The binder covered a surface made of strands, their neighbouring loops and a short aromatic helical patch on the von Hippel-Lindau disease tumour suppressor beta domain-containing protein from Nyssorhynchus. The starting design, a 64-residue minibinder, met this surface with two helices and the long loop between them. All structures and outcomes here were computed, and no affinity was measured.

Target sequence, possibly one domain of the protein: MANSRAPLKSEQSEIRSFVKYINTTQRPVEVLWVDYSGRASHFKLLQPREFCLVNTYVTHPWRFRDRETGEQMHVRNQTVYMPEPWFTSFDSNGKLTRKEIRIHFPLRTLRENCLWRITELVPGEDGLRVLEIPRILVDELLDRRKNKLAARRS

Starting binder: QLSLEERFQRAAARALLRALDPSQVGPPPPQVDKEDADLNSPVMKRMVRLFKRMMRPFRRAMGL

Predicted complex (target, then binder):
């Protein structure tokens, strides 16, 4: 039975890839290598704004998560980064370069964090209702304020 | 879906790794590099040089 199609895993590598993982968030981000058995193993912890230079292979998947919450981070709006071949990374002088890979919150999580900060900066529900922003965002901000208060109590 | 050129580039890259740095063939784990030492290594510089020489006749033959 062939089960390898379902789980993501590293495959035998014959094409190198040179990357720079950059944590663009303000959270501690764990860089995970998905190994040959399909297990996401700890590779490196990046504090906010830190980076690491990684020599990897085209067939090696990578994942990223918030170290403390376990939330999956994104690269190029996806949860899995698949390295590109080294020959796609030449500068204008023909010199081999390292591909910069920026780790960020999921689009929804970045949006959620911005909305959460708005609820912190704007006092009360009346303050949220006077913002000159689309009604759908006002409704979401009000809901997030309610859920945040509920989570603190439980 | 890969272009014909990229399929050739990948084949060339595989062949060069086996020929020039066979210790990196098989399942070595990924590694942290320090100040691009491996990227700028003599082996990688040689690989880049030979790769570019292989691509010139390929592109000429394909009208690229």
């Amino acid at each position: 039975m062939a089960n390898s199609r379902a789980p993501l895993k590293s495959e035998q590598s014959e094409i190198r890839s040179f990357v720079k993982y950059i944590n663009t968030t303000q959270r501690p981000v764990e860089v995970l290598w998905v190994d040959y058995s399909g297990r996401a193993s700890h590779f490196k912890l990046l504090q906010p704004r830190e980076f690491c230079l990684v020599n990897t292979y085209v067939t090696h998947p990578w994942r990223f998560r918030d170290r403390e919450t376990g939330e999956q981070m994104h690269v190029r709006n996806q949860t899995v980064y698949m390295p590109e071949p080294w020959f796609t990374s030449f500068d204008s002088n023909g010199k081999l370069t390292r591909k910069e890979i920026r780790i960020h919150f999921p689009l929804r999580t970045l949006r959620e964090n911005c909305l959460w900060r708005i609820t912190e900066l704007v006092p009360g529900e009346d303050g949220l209702r006077v913002l000159e922003i689309p009604r759908i965002l006002v409704d979401e901000l009000l809901d997030r304020r309610k859920n945040k208060l509920a989570a603190r109590r439980s | 879906q890969l272009s014909l050129e990229e399929r050739f580039q990948r084949a060339a890259a595989r062949a060069l790794l086996r020929a020039l740095d066979p210790s990196q063939v098989g399942p070595p784990p990924p590694q942290v590099d320090k100040e691009d030492a491996d990227l700028n290594s003599p082996v990688m510089k040689r690989m880049v040089r030979l790769f570019k020489r292989m691509m010139r006749p390929f592109r000429r033959a394909m009208g690229l």

## Mutant 1: R10->L

Binder R10, in the first helix, lay against target I15 and F87. Replacing it with leucine gave a predicted loss. L10 touched only F87, and binder A13 and R14 also lost contact with target I15, although R14 gained a salt bridge to target E14. The short, branched side chain may have seated the helix less well.

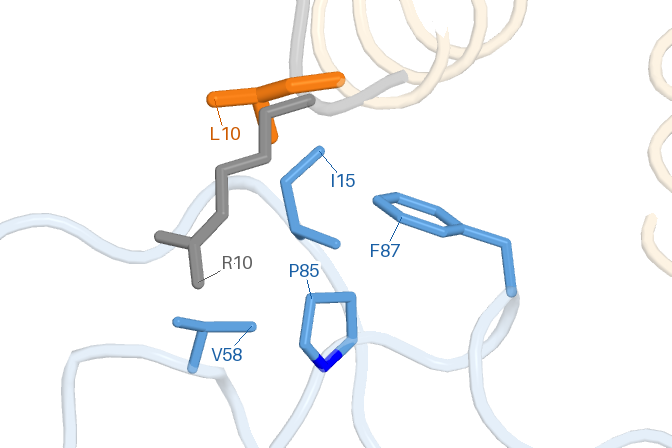
R10->L near target I15 and F87, with the old side chain gray, the new one orange and target residues blue. Dashes in these pictures mark polar contacts in a single prediction; a bond that most other predictions lack is treated as absent in the text.

## Mutant 2: F51->Q

In the second helix, binder F51 rested on target W86 and F87. The glutamine mutant was far inferior by the score, and it could not be placed on the target with confidence. A polar amide was probably a poor substitute for a ring nestled against two aromatic side chains.

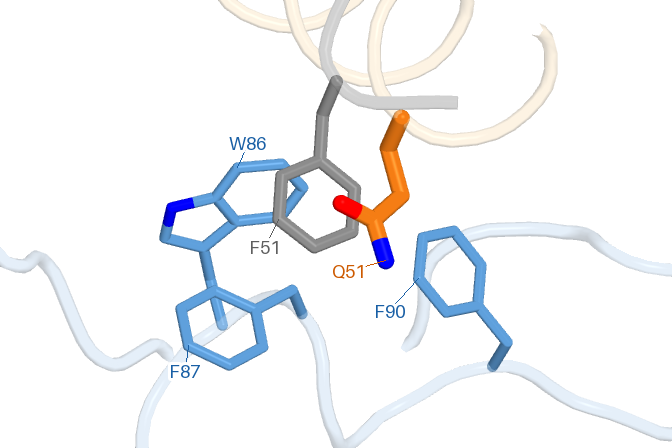
F51->Q with target W86, F87 and F90.

## Mutant 3: R10->Y and L39->A

Binder R10 contacted target I15 and F87, while L39, in the loop, contacted target F18, L96 and T97. With both replaced, predicted affinity fell. Y10 kept both partners and added target P85, but A39 reached only F18. Lost hydrophobic packing at position 39 was a plausible cause, though the edits were not separated.

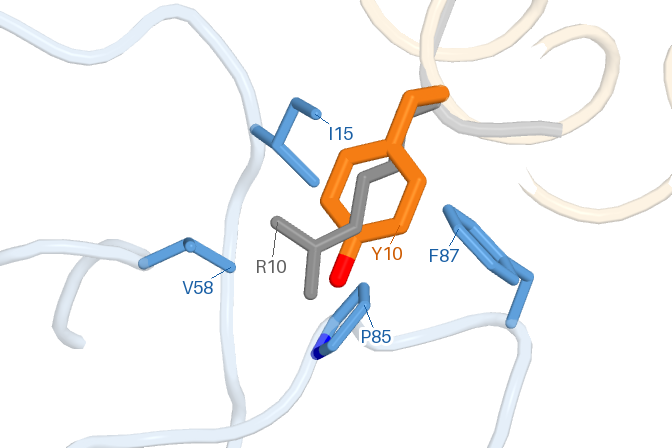
R10->Y with target I15, P85 and F87.

## Mutant 4: V25->N

Binder loop residue V25 only grazed target Q12. Asparagine left predicted binding essentially unchanged. N25 had no lasting target contact, and binder D21 took over from D38 in forming a salt bridge to target R16. The valine side chain apparently contributed little.

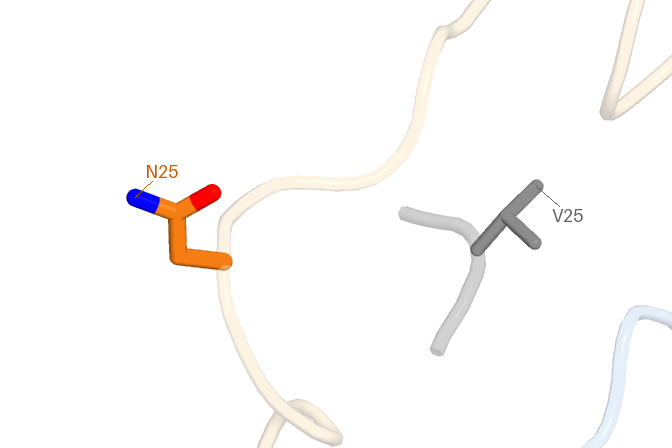
V25->N, with the old binder laid onto the new pose and no target residue close enough to draw.

## Mutant 5: Q9->W and R18->H

Both edits lay in the first helix, where binder Q9 leaned on target F87 and R18 formed a salt bridge with target E14. Together they were predicted to weaken binding greatly, and no reliable pose emerged. The bulk of tryptophan or the loss of arginine's positive charge could have been responsible.

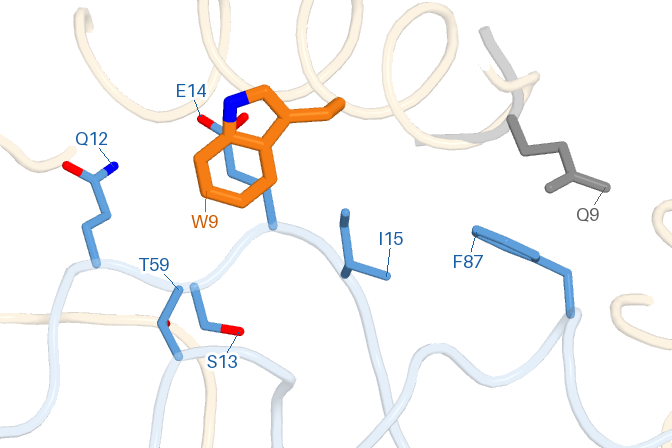
Q9->W, laid onto the earlier design's pose, with target residues including E14, I15 and F87.

## Mutant 6: Q9->D

Aspartate replaced binder Q9, whose partner was target F87. The result was a large predicted loss, with the binder's placement uncertain. Aspartate is shorter, charged and less suited to a helix, any of which might have disturbed the fit against the phenyl ring.

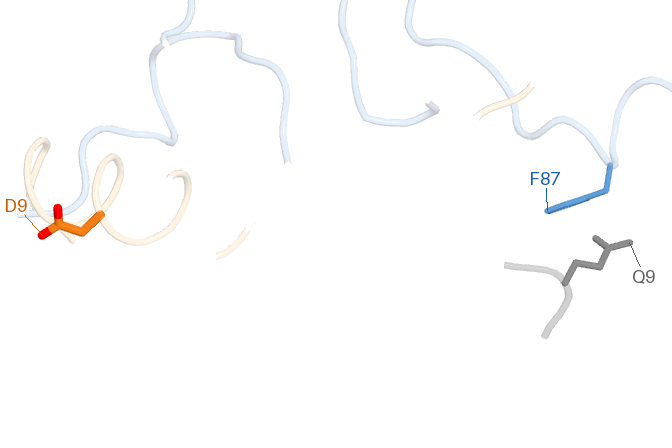
Q9->D, laid onto the earlier design's pose, beside target F87.

## Mutant 7: D38->Q

In the loop, binder D38 made a salt bridge with target R16 and a hydrogen bond to target N55. The glutamine mutant was about level with the running best by the score. Q38 hydrogen-bonded to both residues and packed against N55, suggesting that a neutral polar group could stand in for the charge.

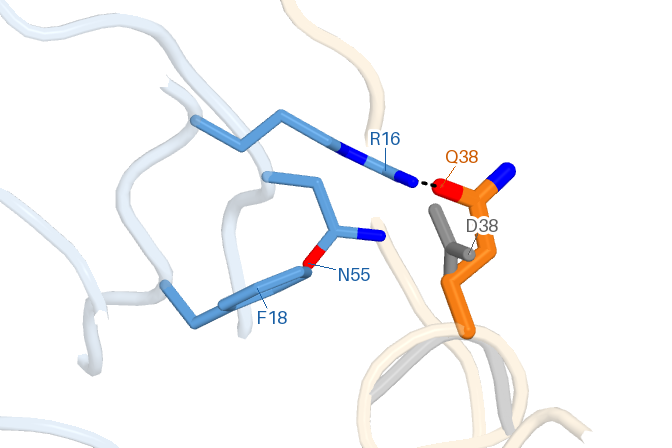
D38->Q with target R16, F18 and N55.

## Mutant 8: Q31->K

Binder Q31, in the loop, was hydrogen-bonded backbone to backbone with target N55. Predicted affinity rose with lysine, and this mutant became the running best. K31 kept the same bond, while the salt bridge between binder D38 and target R16 disappeared. The contacts did not explain the gain.

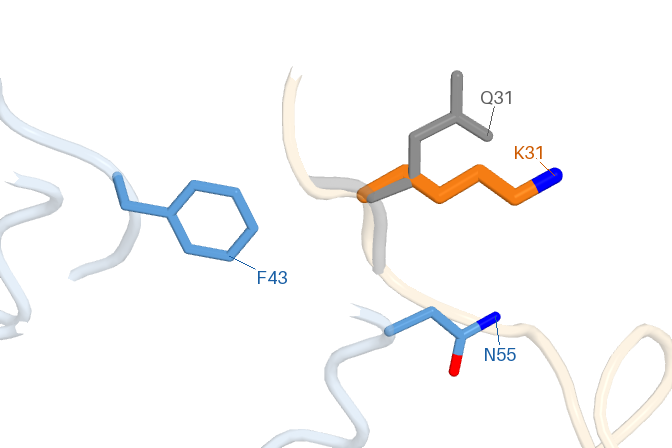
Q31->K with target F43 and N55.

## Mutant 9: V25->P

In the running best, binder V25 brushed target Q12 and S13. Proline at this loop position was predicted to weaken binding sharply. P25 made no stable contact, and binder R10, A13 and R14 lost their packing on target F87, W86 and I15, respectively. Since asparagine had been tolerated, proline's restricted backbone probably bent the loop and displaced the first helix.

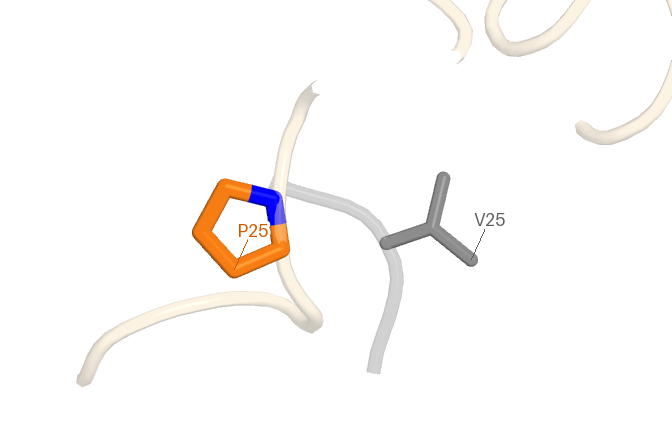
V25->P, with the old binder laid onto the new pose and no target residue within drawing range.

## Mutant 10: Q9->W

Tryptophan alone now replaced binder Q9, the first-helix neighbour of target F87. Predicted affinity fell steeply, and no dependable pose was found. This edit was therefore damaging without R18->H. As both a large ring and a small acid had fared poorly, the site seemed to require something close to glutamine's size and neutral polarity.

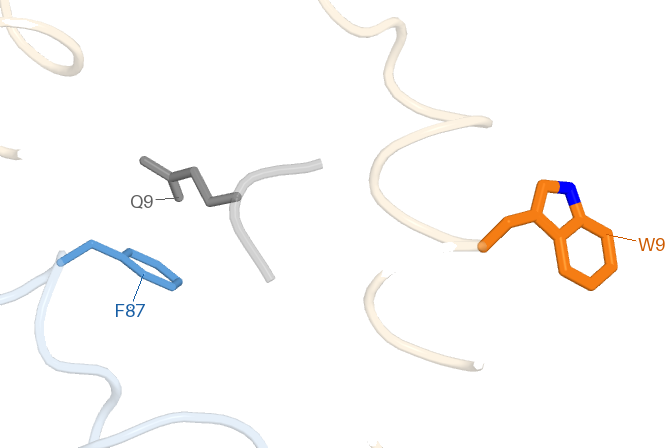
Q9->W, laid onto the earlier design's pose, next to target F87.

## Mutant 11: Q9->Y and E35->K

Binder Q9 sat against target F87, and loop residue E35 made only glancing contact with target L53. The double mutant was far inferior by the score. Y9 still packed on F87 and K35 still skimmed L53, so the contacts offered no explanation. The result matched the other replacements of Q9, but the charge reversal could also have contributed.

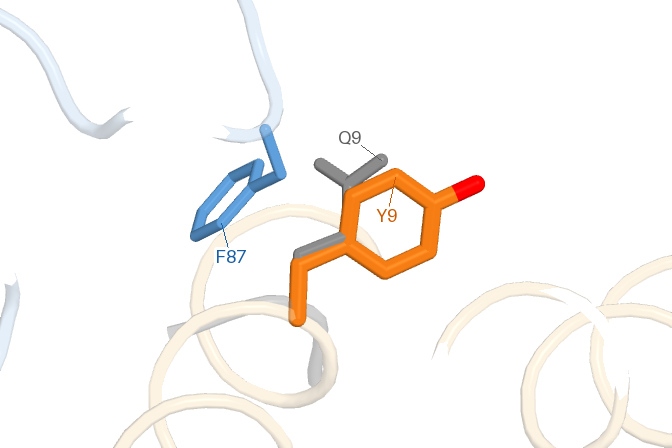
Q9->Y beside target F87.

## Mutant 12: L39->Q

Binder L39 tucked in from the loop against target F18, L96 and T97. Glutamine brought a large predicted loss and left the binding pose unresolved. Together with the earlier mutant containing A39, this suggested that the patch needed a side chain that was both nonpolar and large enough to span it.

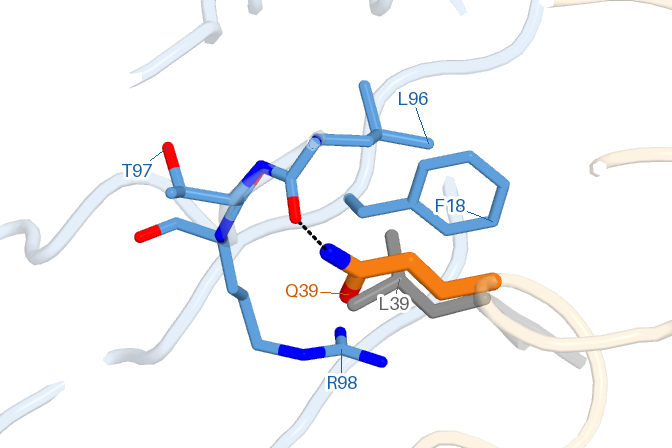
L39->Q, with target F18, L96, T97 and R98.

## Mutant 13: L17->H and G26->E

Binder L17, in the first helix, touched target E14 and R16, and G26, in the loop, hydrogen-bonded through its backbone to target S13. The pair of edits was predicted to weaken binding. H17 added packing on target I15 and a hydrogen bond to target W86, but E26 lost hold of S13, and binder Q24 lost its hydrogen bond to target Y57. The loop may have needed glycine's flexibility, although neither edit was tested alone.

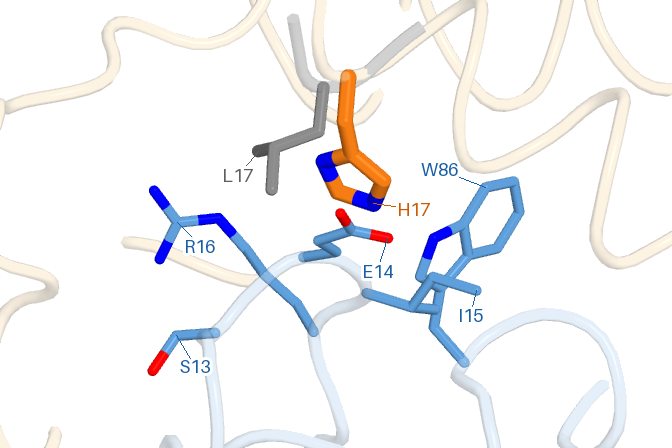
L17->H with target E14, I15, R16 and W86.

## Mutant 14: R10->Q

Glutamine replaced binder R10, which bridged target I15 and F87 from the first helix. Predicted affinity hardly moved. Q10 kept the I15 contact and gave up F87, the reverse of leucine. A positive charge thus seemed unnecessary here, and a flexible polar side chain that reached I15 appeared sufficient.

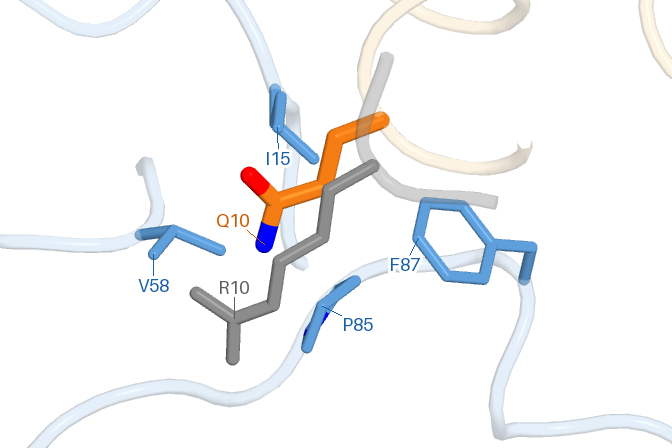
R10->Q with target I15, P85 and F87.

## Mutant 15: A13->Q and E35->K

Binder A13, in the first helix, fitted against target I15, W86 and F87, whereas E35, in the loop, scarcely reached target L53. A large predicted loss followed. Neither new residue held a target contact, and binder R10 came away from I15 and F87. Glutamine was probably too large for the alanine's niche, but E35->K, present in two poor mutants and never tested alone, could not be ruled out.

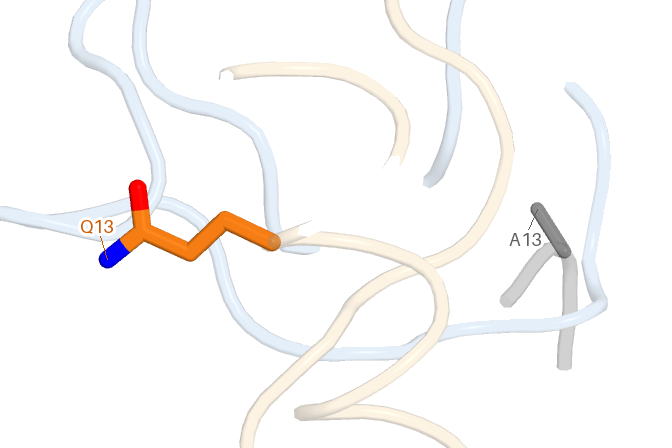
A13->Q, with the old binder laid onto the new pose and no target residue near enough to show.

## Mutant 16: P29->L and K31->Q

In the loop, binder P29 lay on target W33, and K31 shared a backbone hydrogen bond with target N55. This mutant was superior by the score and became the running best. L29 and Q31 kept those same contacts. Because position 31 had reverted, only P29->L distinguished this design from the start, which pointed to leucine as the source of the gain. It may have covered the tryptophan ring better or relaxed the loop.

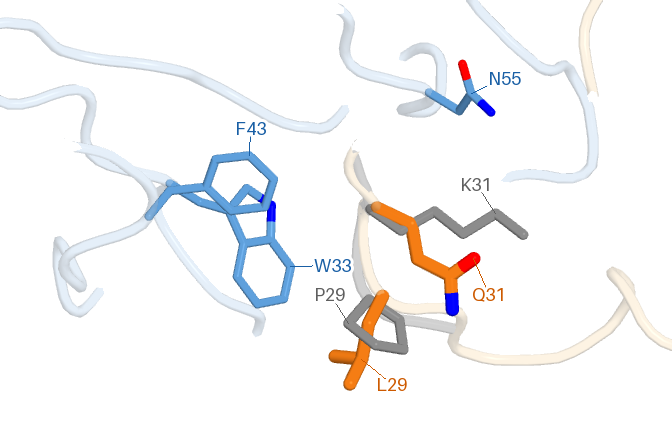
P29->L and K31->Q with target W33, F43 and N55.

## Mutant 17: E6->R and D38->G

Binder E6, in the first helix, had no persistent target contact, and D38, in the loop, hydrogen-bonded to target N55. Predicted affinity dropped when both were changed. R6 only grazed target F87, while G38 lost the hydrogen bond and merely brushed target F18 and N55. Glutamine had kept that bond without penalty, so its loss was a plausible cause, though E6->R may have shared responsibility.

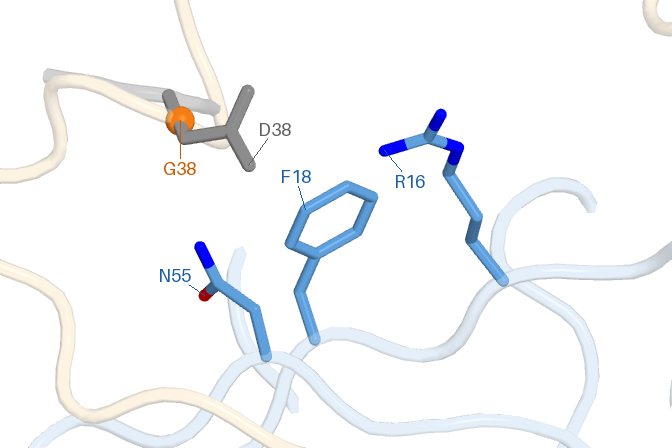
D38->G with target R16, F18 and N55.

## Mutant 18: R10->L

Leucine was tried again in place of binder R10 and its contacts with target I15 and F87, now with L29 present. The mutant was far inferior by the score. As before, L10 touched only F87, binder A13 lost target I15, and binder L17 lost target R16. The repeated pattern suggested that leucine unsettled the first helix.

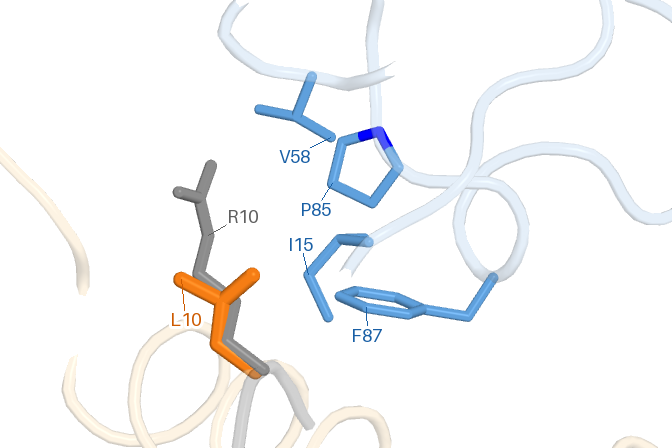
R10->L in the design carrying L29, with target I15, P85 and F87.

## Mutant 19: P27->Y

Binder loop residue P27 rested against target Y36. Tyrosine gave a predicted gain, and the edit was kept. Y27 preserved the Y36 contact and also reached target Q12, so its larger ring probably covered more of the surface beside these two target loops.

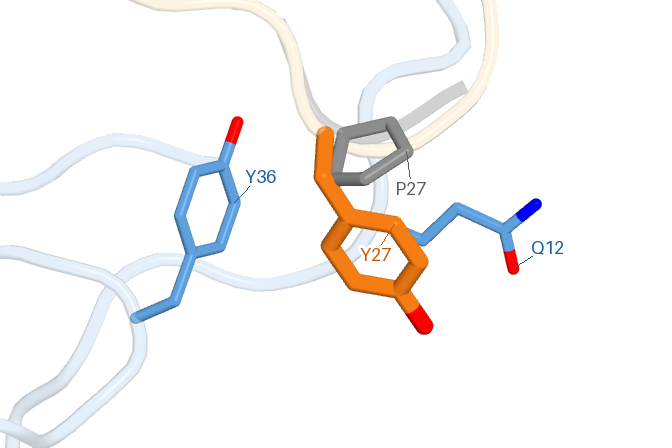
P27->Y with target Q12 and Y36.

## The best design and the target's preferences

The last mutant was the best overall. It differed from the start only by P27->Y and P29->L, had a confidently modelled interface, and was far superior to the starting design by the score.

Final binder: QLSLEERFQRAAARALLRALDPSQVGYPLPQVDKEDADLNSPVMKRMVRLFKRMMRPFRRAMGL

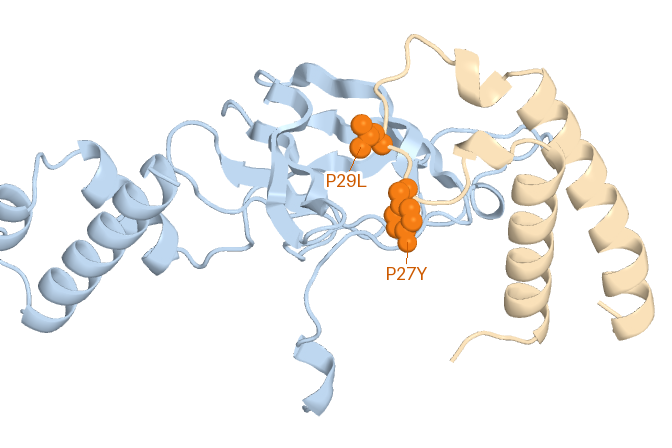
The final complex, with the target pale blue, the binder pale orange and the side chains that differ from the start as orange spheres.

The predictions favored a close fit around target I15, W86 and F87: glutamine at binder position 9, a flexible polar residue such as arginine or glutamine at 10, an aromatic ring at 51 and probably a small residue at 13. Binder M44, M47 and V48 completed the hydrophobic cover of target W86 but were not varied.

In the binder's loop, the predictions favored tyrosine at 27 against target Q12 and Y36, leucine at 29 against target W33, leucine at 39 against target F18, L96 and T97, and probably a side chain at 38 able to hydrogen-bond to target N55. Binder positions 31 and 33 paired through their backbones with the target strand at N55 and L53, and position 31 accepted either glutamine or lysine.

The predictions argued against tryptophan or aspartate at binder position 9, leucine at 10, proline at 25, and polar glutamine at 39 or 51. Enlarging A13, replacing G26 and reversing the charge of E35 also looked risky, though each was seen only alongside another edit.